The starting design was a 119-residue nanobody modelled against a TY-Chap central domain-containing protein from Bacteroidales, which it held mainly through CDR3, with help from CDR1.

Target sequence: MTRHEMVVSVLQSLGFKPQIDDEGDIFIRYQMKTFYVMGSSSDDEDYLVVVFPQMYEVNEGEETKVLAVCNKITREIKLAKVYIDQTLKNVSAGCEFYYNGEESLKTCLDKAIEILGMVRLTFIKTMRSFD

Starting nanobody: QVQLVESGGGLVQAGGSLRLSCGASGTHRSIKTMGWYRQASGKQRELVASITSDRITNYADSVKGRFTISRDNAKNTVYLQMNSLKPEDTAVYYCKASGYRFDVKLDYWGQGTQVTVSS

Residues are numbered sequentially along each chain, not by an antibody scheme. The binder's Arg29 and Arg101 faced an acidic stretch of the target running from Asp21 to Asp25. Binder Phe102, Val104 and Leu106 lay against a largely hydrophobic sheet surface, and the backbone of binder Asp107 paired with the target loop carrying Ser40 and Ser42. All structures and outcomes described here were computed, and none was measured in an experiment.

The first design carried two CDR3 mutations, Arg101→Lys/Val104→Ile. The arginine had formed salt bridges with target Asp21 and Asp25, and the valine had rested on target Ser40 and Val49. The modelled interface improved, and this became the best design so far. Lys101 kept both salt bridges, added one to target Glu23 and reached Tyr36, while Ile104 settled against target Val51. Either fuller charge pairing or a larger hydrophobic side chain could have been responsible, since the two changed together.

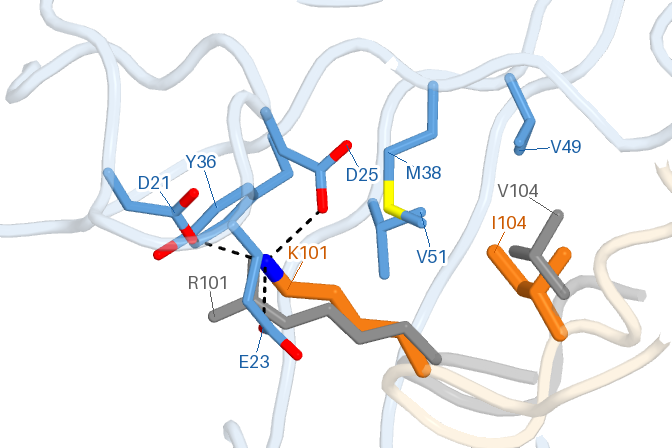
Arg101→Lys/Val104→Ile near target Asp21, Glu23, Asp25, Val49 and Val51, with old side chains in gray, new ones in orange and target residues in blue. Only one of the repeated predictions is pictured each time, with dashes for its possible hydrogen bonds; a bond that most other predictions lack is treated as absent in the text.

On that background, Leu106→Arg replaced a side chain that lay against target Met38. Predicted binding was essentially unchanged, and leucine stayed. The arginine still touched Met38 and added a salt bridge to target Asp25 and a hydrogen bond to the Gly39 backbone. However, binder Arg29 lost its own bridge to Asp25, so the gains may have been offset by rearrangement in CDR1.

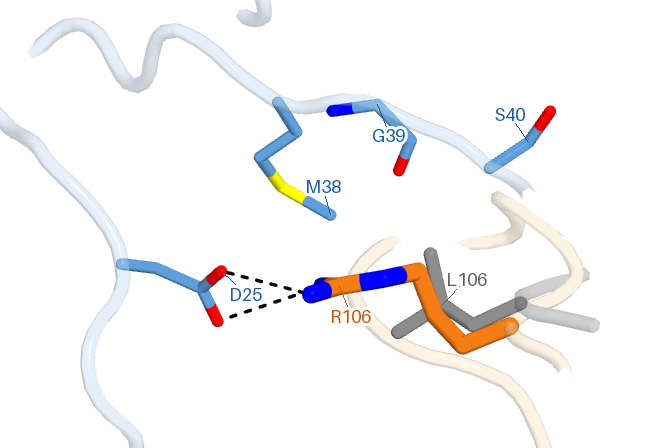
Leu106→Arg beside target Asp25, Met38, Gly39 and Ser40.

Leu106→Gly/Asp107→Pro altered both the contact with target Met38 and the residue whose backbone bonded to target Ser40 and Ser42. Predicted binding was sharply reduced, and the nanobody could not be placed reliably. Proline lacks a backbone amide hydrogen and glycine offers no side chain for packing, so either could have undone this part of the interface.

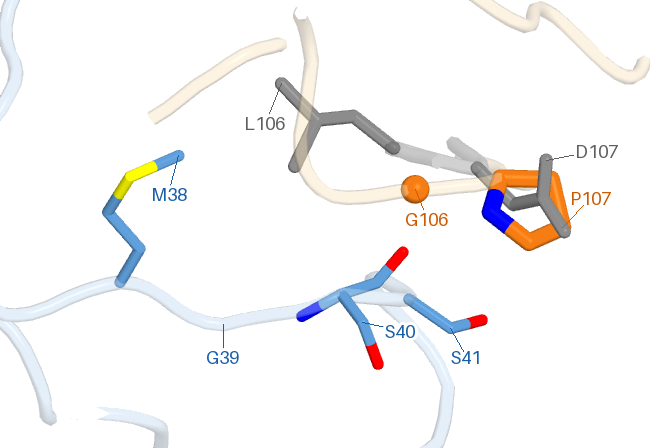
Leu106→Gly/Asp107→Pro laid onto the earlier design's pose, with target Met38, Gly39, Ser40 and Ser41.

In Lys101→His/Leu106→His, histidines replaced the lysine that bridged three target carboxylates and the leucine on target Met38. The pair was predicted to destabilize the complex severely, and no dependable pose emerged. Histidine is shorter than lysine and mostly uncharged at neutral pH, which plausibly cost the salt bridges, though the mutation at 106 may also have contributed.

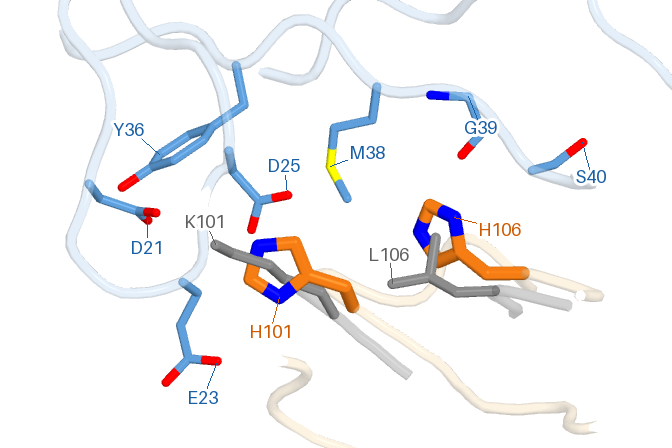
Lys101→His/Leu106→His with target Asp21, Glu23, Asp25, Tyr36 and Met38.

The next design combined Arg29→Tyr/Ile104→Val. Arg29 had bridged to target Asp25 and hydrogen-bonded to the Glu23 backbone, while Ile104 had touched target Val51. The modelled interface deteriorated. Tyr29 stayed against Glu23 but had no salt bridge, and Val104 returned to target Ser40 and Val49. Lost charge and reduced bulk were both possible causes.

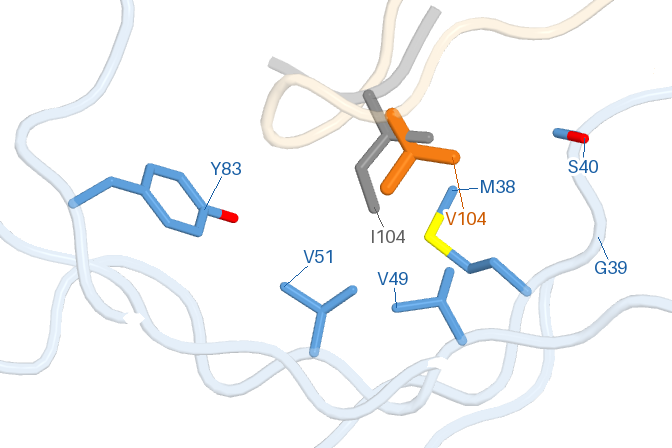
The Ile104→Val mutation of this pair, near target Ser40, Val49 and Val51.

Arg29→Leu changed only the arginine that engaged target Glu23 and Asp25. Predicted binding was reduced. Leucine merely grazed Glu23, suggesting that a hydrophobic side chain had little to offer this acidic patch.

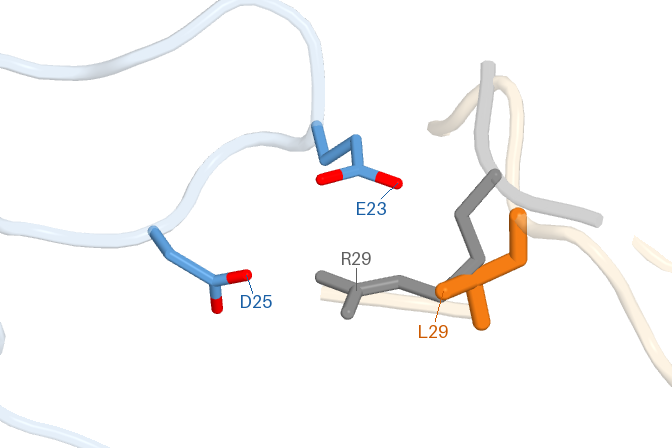
Arg29→Leu beside target Glu23 and Asp25.

Lys101→Tyr put an aromatic ring in place of the amine paired with target Asp21, Glu23 and Asp25. Predicted binding was greatly reduced, leaving no trustworthy pose to inspect. Together with the histidine design, this suggested that the carboxylate cluster needed a positive charge on a flexible side chain.

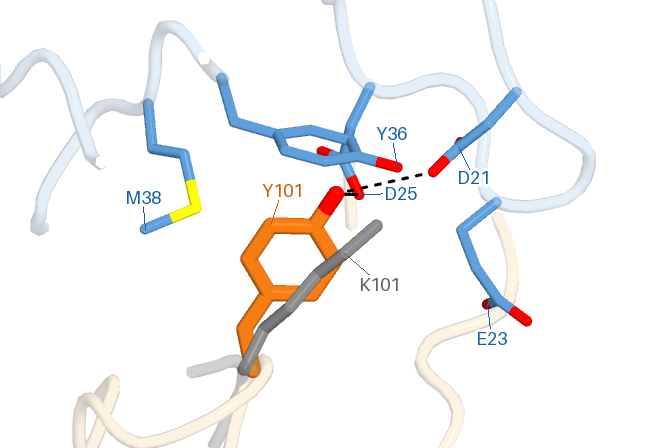
Lys101→Tyr among target Asp21, Glu23, Asp25, Tyr36 and Met38.

With Ile104→Glu, a carboxylate replaced the side chain resting on target Val51. The modelled interface deteriorated badly. Glu104 formed a salt bridge with target Lys81 and a hydrogen bond with Tyr83, but gave up the hydrophobic contact. The new polar bonds probably could not repay the cost of stripping water from a charge on this nonpolar surface.

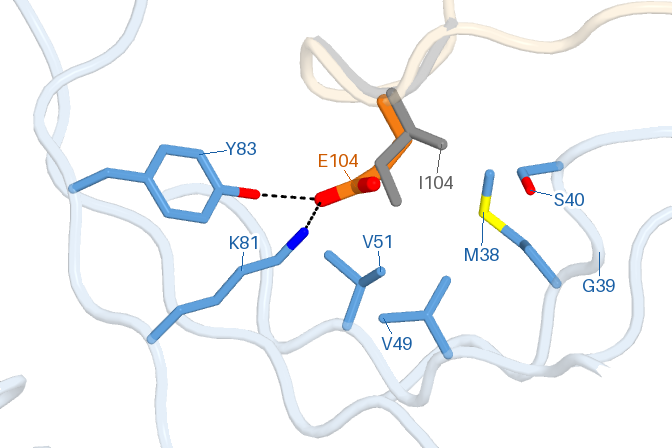
Ile104→Glu near target Val49, Val51, Lys81 and Tyr83.

Asp103→Gly removed a side chain that hydrogen-bonded to the backbone of target Gln86 and sat close to target Asp85. The mutation was predicted to stabilize the complex, and it joined Lys101 and Ile104 in the best design so far. Gly103 bonded to Gln86 through its own backbone, and binder Tyr100 now leaned on that same glutamine. Relief of repulsion between the two aspartates was the likely reason, perhaps helped by glycine's backbone freedom.

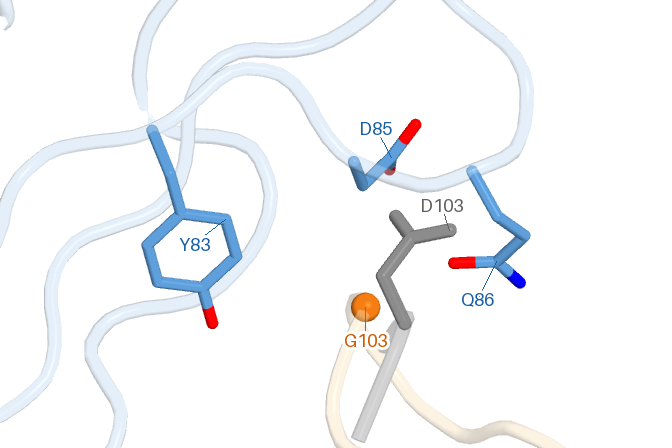
Asp103→Gly beside target Tyr83, Asp85 and Gln86.

Asp107→Glu lengthened a residue that touched target Ser41 and paired through its backbone with Ser40 and Ser42. Predicted binding improved, and the mutation was carried forward. Glu107 kept the backbone bonds but gained no contact of its own, so its local contacts did not explain the result. Farther away, binder Gln1 gained a backbone bond to target Glu23, and binder Arg29 exchanged its bridge to target Asp25 for one to Asp22.

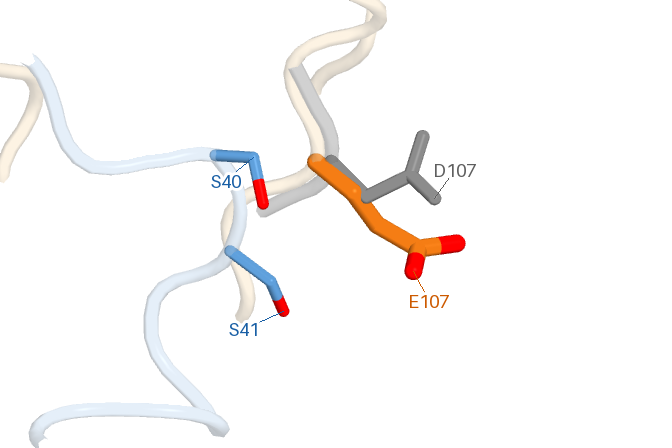
Asp107→Glu next to target Ser40 and Ser41.

Arg29→Tyr was then made alone, at a point when the arginine bridged target Asp22 and Glu23. It was predicted to destabilize the complex. Tyrosine made only glancing contact with Glu23, and binder Ser30 lost its backbone bond to that residue. As with leucine, the missing positive charge seemed the best explanation.

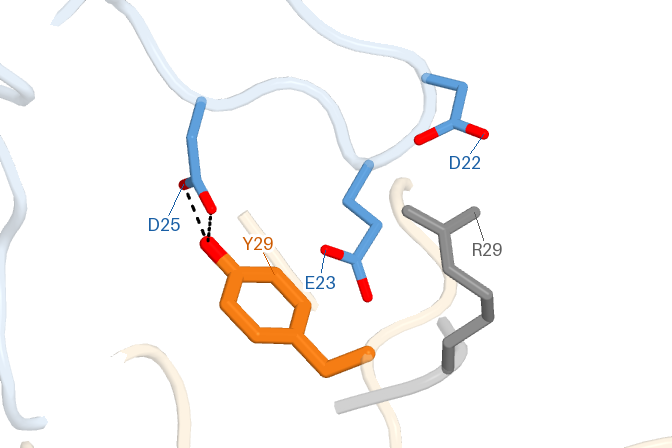
Arg29→Tyr with target Asp22, Glu23 and Asp25.

Leu106→Tyr enlarged a residue that by now only brushed target Met38, Gly39 and Ser40. Compared with the best design so far, predicted binding was reduced. The tyrosine made just a faint contact with Ser40, while binder Gln1 and Arg29 lost bonds to the target's acidic stretch. The rigid ring may have shifted the nanobody without adding useful packing.

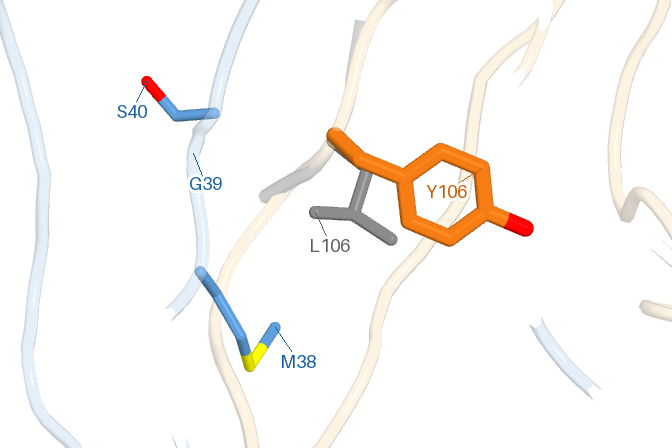
Leu106→Tyr beside target Met38, Gly39 and Ser40.

Leu106→Gln placed a polar amide at the same lightly engaged position. The modelled interface deteriorated. Glutamine hydrogen-bonded to the backbone of target Gly39, but binder Ser30 lost its bonds to target Glu23, and binder Ile104 left target Val49. Leucine and arginine had both reached target Met38, whereas tyrosine and glutamine did not, so that modest contact may have helped seat the loop.

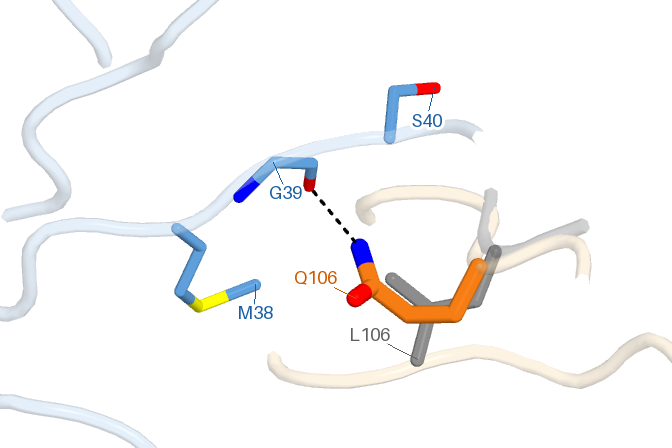
Leu106→Gln with target Met38, Gly39 and Ser40.

Phe102→Leu exchanged the ring that lay across target Tyr36, Met38, Val51 and Pro53 for a smaller aliphatic group. A large reduction in predicted binding followed. Leucine kept Tyr36, Pro53 and a backbone hydrogen bond to target Tyr83, but no longer reached Met38 or Val51. Hydrophobicity alone was apparently insufficient without the breadth of the ring.

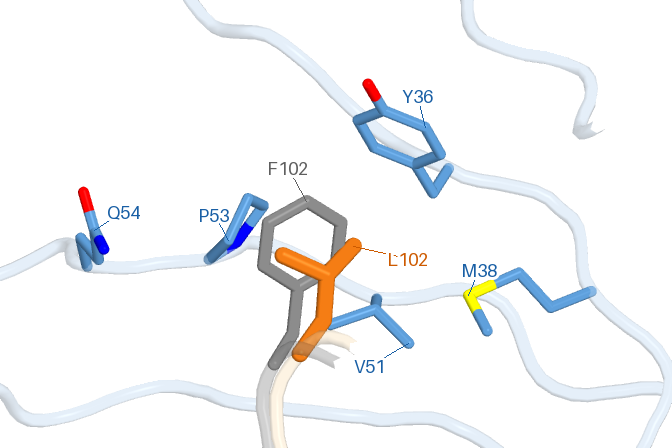
Phe102→Leu among target Tyr36, Met38, Val51, Pro53 and Gln54.

Glu107→Arg reversed the charge of the residue whose backbone paired with target Ser40 and Ser42. This was predicted to destabilize the complex strongly, and the binding pose became uncertain. Backbone contacts alone did not account for such sensitivity, although the results at this position were consistent with a preference for an acidic side chain.

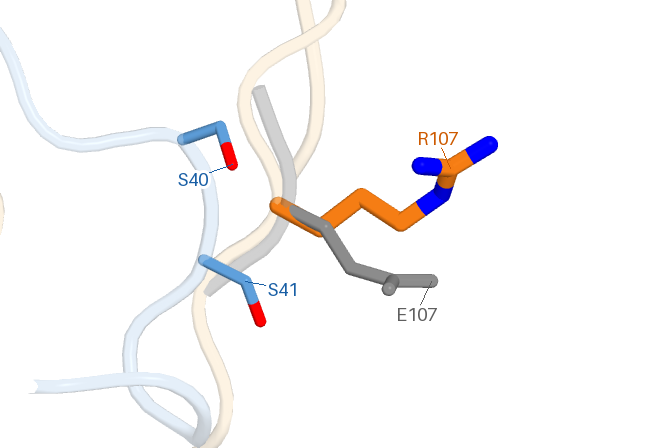
Glu107→Arg laid onto the earlier design's pose, beside target Ser40 and Ser41.

In CDR1, Ser30→Pro replaced a residue that hydrogen-bonded to target Glu23 through both backbone and side chain. Predicted binding was reduced. Proline held no consistent contact with the target, and neighbouring Arg29 lost its bridge to target Asp22. Having neither a hydroxyl nor an amide hydrogen, proline probably removed bonds that kept CDR1 in position.

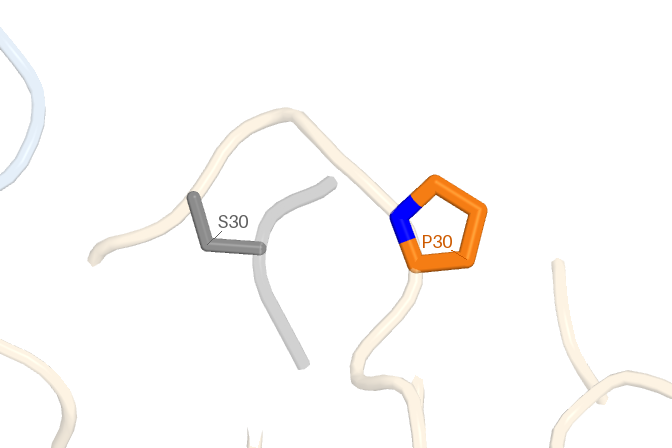
Ser30→Pro with the old binder laid onto the new pose, and no target residue near enough to be drawn.

Gly103→Asp restored the starting residue where glycine had made a backbone bond to target Gln86. The modelled interface deteriorated. The aspartate also bonded to Gln86 but again sat beside target Asp85, supporting the inference that like charges were costly here.

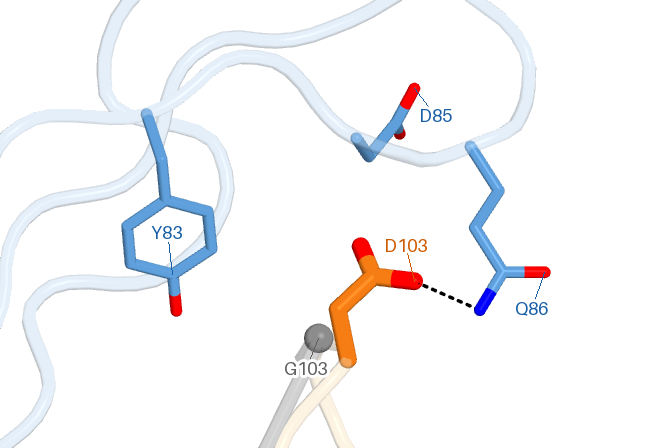
Gly103→Asp near target Tyr83, Asp85 and Gln86.

Tyr108→Phe took the hydroxyl from a residue in marginal contact with target Ser42. Predicted binding stayed about the same, and tyrosine was retained. Phenylalanine touched Ser42 just as lightly, so the hydroxyl appeared to contribute little.

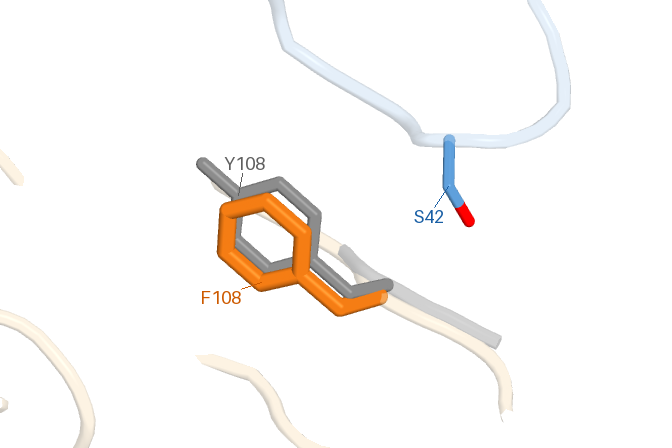
Tyr108→Phe beside target Ser42.

The best design overall carried Arg101→Lys/Asp103→Gly/Val104→Ile/Asp107→Glu. Its predicted binding was greatly improved over the start, and its interface was modelled with confidence.

Final nanobody: QVQLVESGGGLVQAGGSLRLSCGASGTHRSIKTMGWYRQASGKQRELVASITSDRITNYADSVKGRFTISRDNAKNTVYLQMNSLKPEDTAVYYCKASGYKFGIKLEYWGQGTQVTVSS

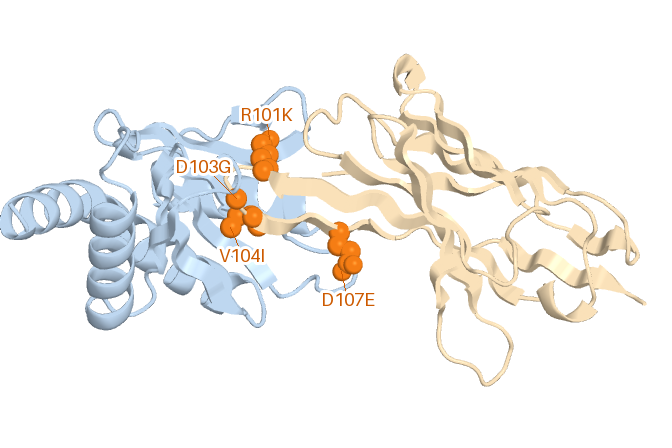
The whole final complex, with the target in pale blue, the binder in pale orange and the side chains that differ from the start as orange spheres.

Taken together, the predictions favored a binder that met the target's acidic stretch with flexible positive side chains: Lys101 among target Asp21, Glu23 and Asp25, and Arg29 by target Asp22 and Glu23, supported by hydrogen bonds from binder Ser30. On the sheet they favored a broad aromatic ring at binder position 102, covering target Tyr36, Met38, Val51 and Pro53, and an aliphatic residue at 104 against target Val49 and Val51. Glycine suited binder position 103, and glutamate suited 107, whose backbone paired with target Ser40 and Ser42. Leucine or arginine was acceptable at binder position 106, as was tyrosine or phenylalanine at 108.

In the binder, the predictions argued against uncharged replacements at 29 or 101, acids at 103 or 104, a smaller side chain at 102, tyrosine or glutamine at 106, arginine at 107, and proline where the backbone bonded to the target. A new salt bridge or hydrogen bond did not by itself improve predicted binding when existing contacts were lost in exchange.